# Interface edits in a minibinder against UPF0237 protein BL1209.1

The binder covered a helix and a neighbouring β-strand on UPF0237 protein BL1209.1 from *Bifidobacterium longum*. All structures and outcomes described here were computed predictions, not measurements.

Target sequence: MNKAIITVVGQDTVGIIARVCTYLSQHNVNVLDISQTIIDGYFNMMMIVDYANADKDFGAMVGNLEDLGDDIGVRIRCQREEIFTKMHRI

Starting binder, 66 residues: SSFKELVKETILTVAKVLFKKGRVRVHIEDDKGKSFRFAIESDGDPESAEKQAEEILKAFKEVLNQ

Computed backbone of the complex, before any changes:
Amino acid sequence: MNKAIITVVGQDTVGIIARVCTYLSQHNVNVLDISQTIIDGYFNMMMIVDYANADKDFGAMVGNLEDLGDDIGVRIRCQREEIFTKMHRI
Amino acid sequence: SSFKELVKETILTVAKVLFKKGRVRVHIEDDKGKSFRFAIESDGDPESAEKQAEEILKAFKEVLNQ
Repeated sequence: MNKAIITVVGQDTVGIIARVCTYLSQHNVNVLDISQTIIDGYFNMMMIVDYANADKDFGAMVGNLEDLGDDIGVRIRCQREEIFTKMHRI
Repeated sequence: SSFKELVKETILTVAKVLFKKGRVRVHIEDDKGKSFRFAIESDGDPESAEKQAEEILKAFKEVLNQ
């Protein structure tokens, strides 16, 4: 099972989800869960995705998502779900 | 408001990108206690996802008018 957690943090929400989801769709990454919160004008999004059928390796996907974040003025991070679980002892 | 626009954008975006068999669960909330949850499920038929998005938007609009 190849699951990853994508986190997005920024101040402007317009078009962010569309840009991220379009990238994921173009590379066969399946979105499973989306959680979005607005706090003090800051936008926070967490996505759980399945990359088992992705046409890019995981490292390339991480770099491309970080670059996308830089292009649109938000911080995007991507990590494997299993690493997240080990860090939090879940 | 930014919450209303975010919910609408998210519903439409998810429907457009959900082209594989699967289910996407979405939870959106703000710091004023507003929240909205929905799910869209697809058998790989994009018309089915679009129809679900239309019904979810209608339900959201009805909630806003109360």

The binder's first helix lay against target helix residues I17, A18, C21 and S25 and reached across to Q36, I38 and F43. Its first strand paired with target residues L32 to I38 through backbone hydrogen bonds. Each mutant was built on and compared with the working design, the best up to that point.

## E9M, T13F and V24R

Binder E9 had hydrogen-bonded to the target's G15 backbone and touched I17, while binder T13 had met target I17, A18 and C21. Binder V24, on the first strand, had rested against target V31 and I34. Introduced into the working design, these edits produced a large loss in predicted binding. No reliable pose emerged. Added bulk or charge may have disrupted these largely nonpolar contacts.

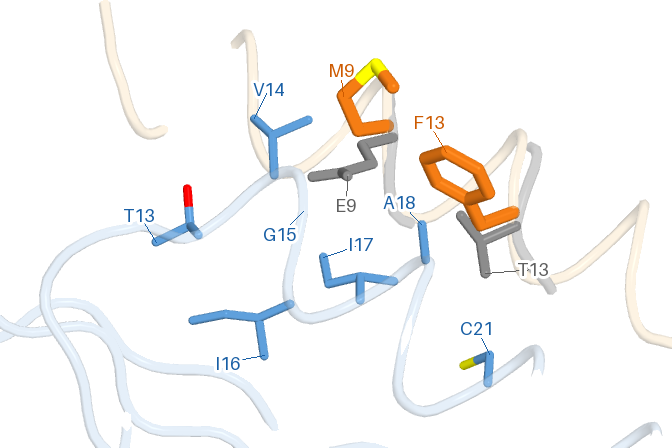
T13F and E9M near target G15, I17, A18 and C21, with old side chains gray, new ones orange and target residues blue. The close-ups each come from a single predicted structure, whose polar contacts are dashed; the text goes by what most predictions agree on, which may be fewer bonds.

## I28T

Binder I28, on the first strand, had leaned on target Q36. Predicted binding strength for the I28T mutant was higher than for the working design, and the edit was kept. Threonine preserved the contact and added a hydrogen bond, suggesting that its hydroxyl suited the glutamine's polar amide.

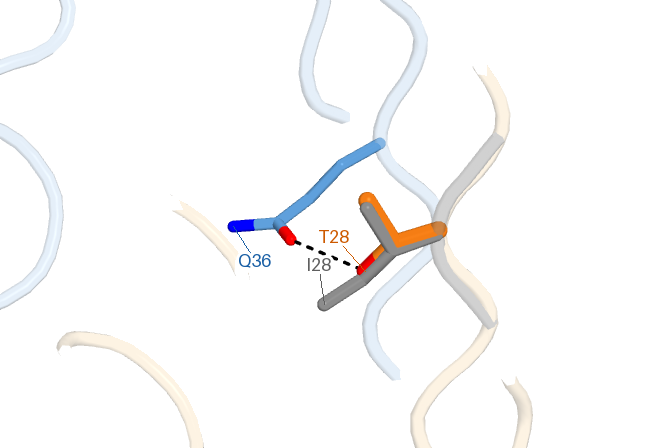
I28T beside target Q36.

## L6V, T13F and D30W

Binder L6 had nestled against target Q36, I38 and F43, binder T13 had touched target I17 and C21, and binder D30 had grazed target I38. Following these edits, the modelled complex was far less stable. Its pose was uncertain. T13F had now appeared in two large losses, hinting at crowding, but was never tested alone.

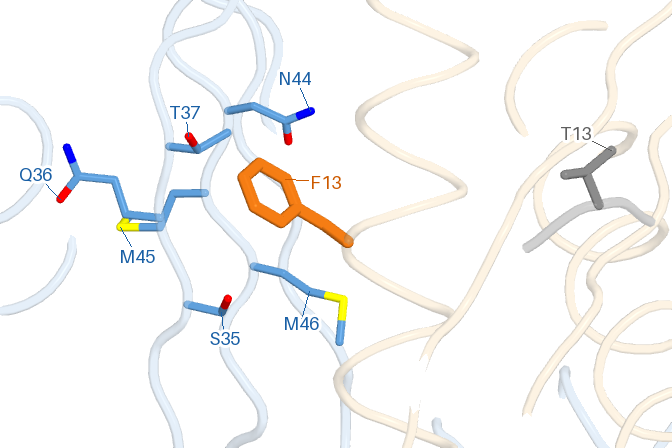
T13F near target S35, Q36 and M46, with the old binder overlaid on the new pose.

## E9H, V24E and T28N

Binder E9 had contacted target G15 and I17, binder V24 had met target V31 and I34, and binder T28 had hydrogen-bonded to target Q36. Together, the edits greatly weakened predicted binding. The binder could not be placed reliably, though a charge at nonpolar position 24 was again a possible cause.

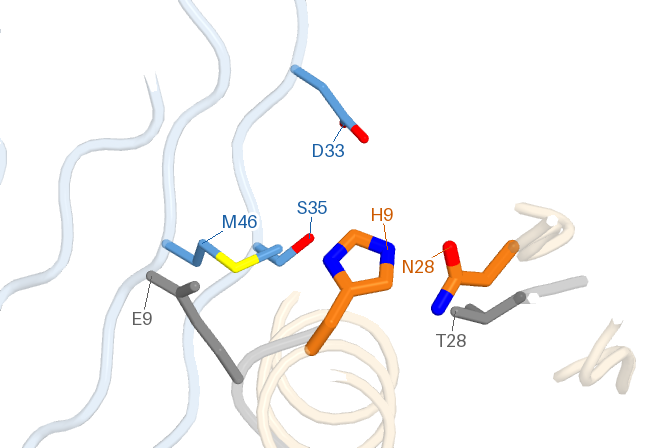
E9H and T28N with target D33, S35 and M46, the old binder overlaid on the new pose.

## E9Y, T13I and H27W

Binder E9 and T13 had together covered target G15, I17 and C21, while binder H27 had paired with the backbone of target I34 and Q36. Introduced into the working design, the edits produced a loss in predicted binding. Binder Y9 met target V14 and A18, binder I13 added target A18, and binder W27 kept the pairing while touching target D33. Losing the G15 hydrogen bond may have outweighed these and other new contacts.

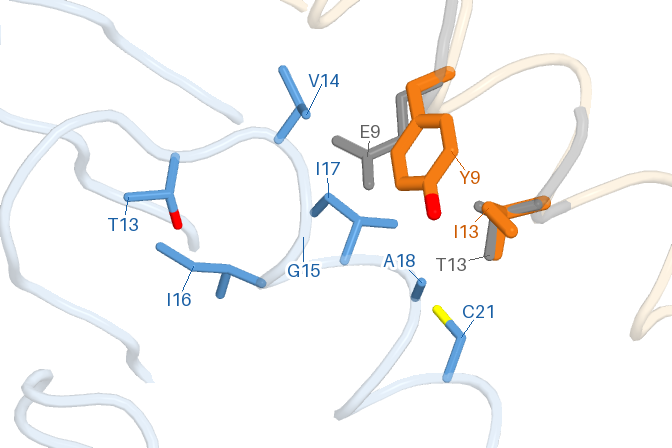
E9Y and T13I near target V14, G15, I17, A18 and C21.

## S2A, V14L and Q52S

On the binder's first helix, S2 had brushed target I38 and V14 had scarcely reached target I34; Q52, on its second helix, had no lasting contact. Predicted binding strength for this mutant seemed slightly higher than for the working design, and all three edits were carried forward. Binder L14 now rested against target I34, so its longer nonpolar side chain plausibly helped, although no mutant isolated it.

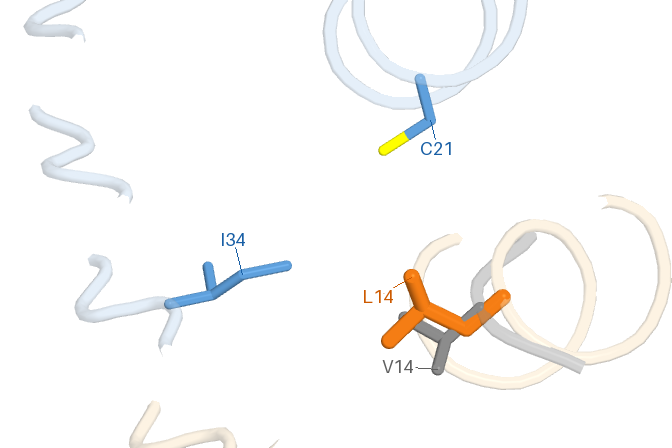
V14L near target C21 and I34.

## T13A, T28I and P46E

Binder T13 had touched target I17, A18 and C21, binder T28 had hydrogen-bonded to target Q36, and binder loop residue P46 had no regular partner. Following these edits, the complex was predicted to be much less stable. Alanine reached only target A18, and isoleucine gave up the Q36 hydrogen bond. Both losses probably contributed.

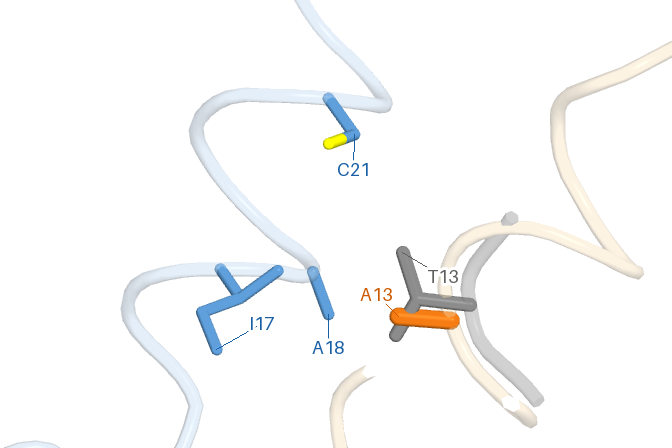
T13A facing target I17, A18 and C21.

## T13V

Binder T13 had sat against target I17, A18 and C21. T13V left predicted binding essentially unchanged and was not adopted. Valine, similar in shape, held the same contacts, suggesting that threonine's hydroxyl mattered little here.

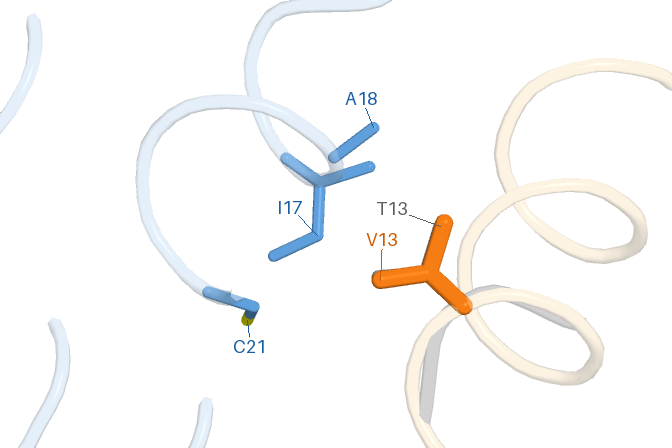
T13V facing target I17, A18 and C21.

## K8E, S42T and F60L

Binder K8 (first helix), S42 (second strand) and F60 (second helix) had made no persistent target contact. Introduced into the working design, the edits produced a loss in computed binding. The new residues also stayed off the target, yet binder T13 lost touch with target I17. Direct contacts did not explain the result.

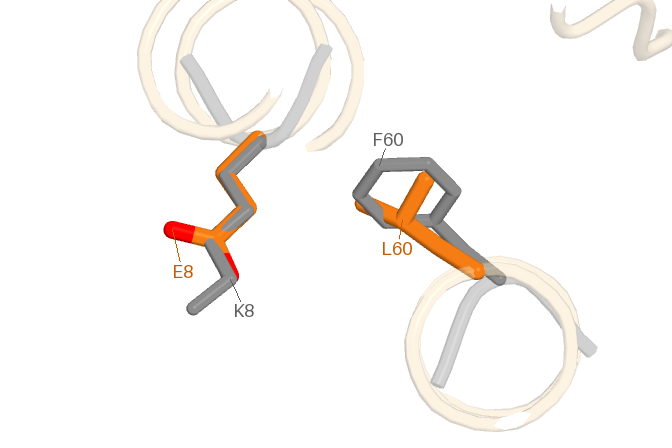
K8E and F60L, with no target residue close enough to draw.

## K8E, K21P and I40L

Binder K8, K21 (loop) and I40 (second strand) had lacked consistent target partners. Predicted binding strength for this mutant seemed level with the working design, which was retained. The replacements likewise found no partners. Binder F19 gained contact with target N28, V29 and N30 while binder V24 lost target I34, changes that perhaps cancelled out.

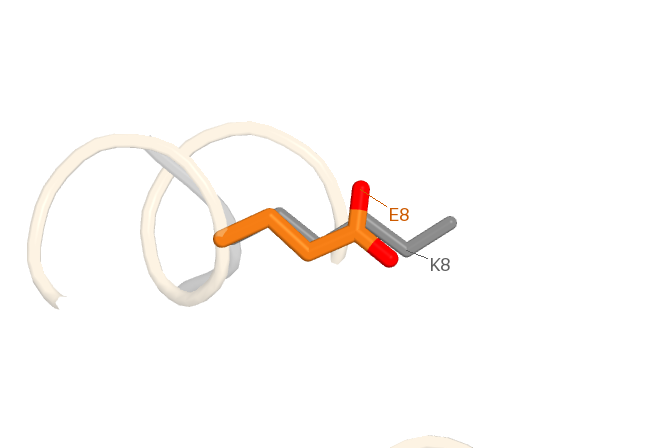
K8E, with no target residue within drawing range.

## T10S, V17M and R25N

Binder T10 had hydrogen-bonded to target Q36, binder V17 had touched target C21 and S25, and binder R25 had formed a salt bridge with target D33. Following these edits, the modelled complex was less stable. Serine kept the hydrogen bond, methionine lost target S25, and asparagine maintained strand pairing without the salt bridge. The missing charge pair or the altered helix packing could have been responsible.

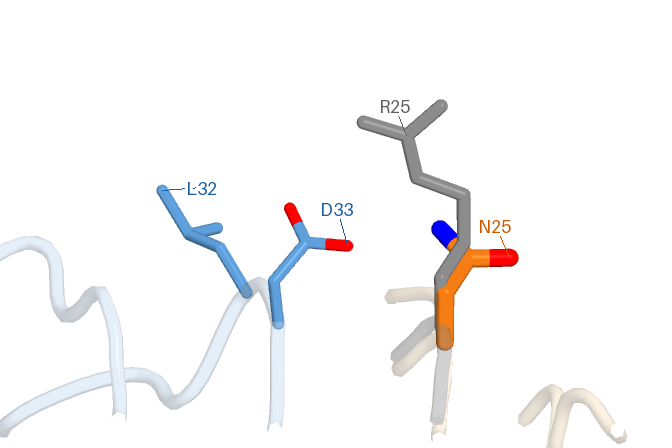
R25N beside target L32 and D33.

## V24W

Binder V24 had fitted against target V31 and I34. V24W sharply weakened predicted binding. Tryptophan touched target V31 and hydrogen-bonded to its backbone but lost I34, while binder T13 and V17 both left target C21. The large ring probably wedged the helices apart.

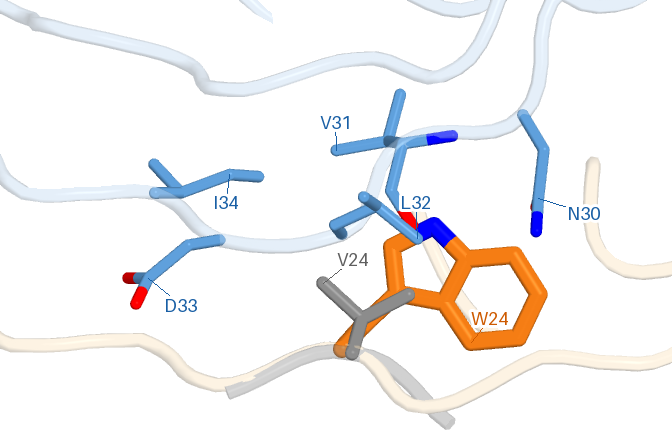
V24W beside target residues N30 to I34.

## L6E

Binder L6 had occupied the patch formed by target Q36, I38 and F43. Introduced into the working design, L6E produced a large loss in predicted binding. Glutamate abandoned the patch for the target's G15 backbone, and binder E9 and T10 lost their hydrogen bonds to the target. The mostly hydrophobic site apparently could not accommodate a carboxylate.

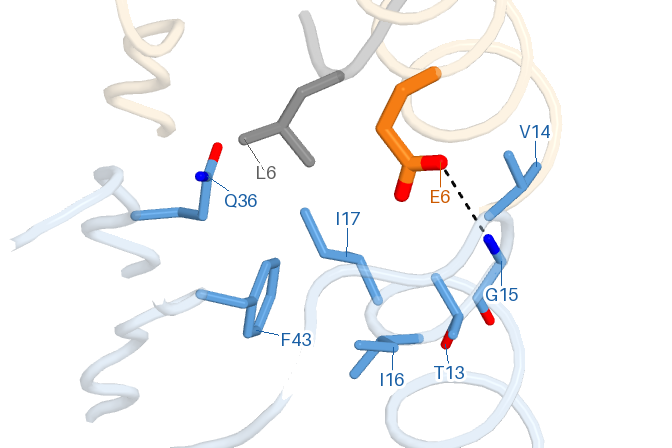
L6E with target G15, I17, Q36 and F43.

## T13V, F19T and K61E

Binder T13 had contacted target I17, A18 and C21, binder loop residue F19 had skimmed target S25, and K61, on the binder's second helix, had no sustained contact. Predicted binding strength for this mutant seemed slightly higher than for the working design, and the edits were kept. Valine preserved the contacts, while binder T19 and E61 made no lasting ones. T13V alone had been neutral, and the contacts left this gain unexplained.

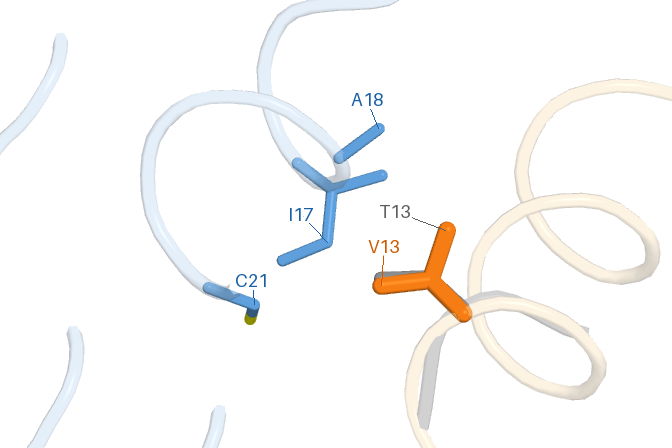
T13V against target I17, A18 and C21.

## The design carrying S2A, T13V, V14L, F19T, I28T, Q52S and K61E

This last mutant was the best overall, with a confidently modelled interface and far better predicted binding than the starting design.

Final binder: SAFKELVKETILVLAKVLTKKGRVRVHTEDDKGKSFRFAIESDGDPESAEKSAEEILKAFEEVLNQ

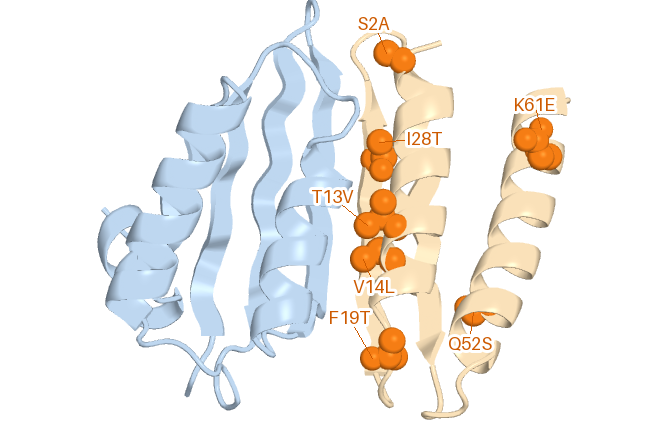
The final complex, with the target pale blue, the binder pale orange and side chains changed from the start as orange spheres.

The predictions favored a binder whose residues 25, 27, 29 and 31 paired with the target strand's backbone, beside a closely fitted nonpolar face. That face had leucine at binder position 6 against target I38 and F43, valine or threonine at 13, valine at 17 and 24, and possibly leucine at 14. Among polar residues, threonine at 28 opposite target Q36 had the clearest support. Combined edits also argued for keeping glutamate at 9 near target G15 and arginine at 25 beside target D33. The predictions disfavored negative charge at binder position 6 and a bulky ring at 24 and, less certainly, charge at 24 and either phenylalanine or alanine at 13.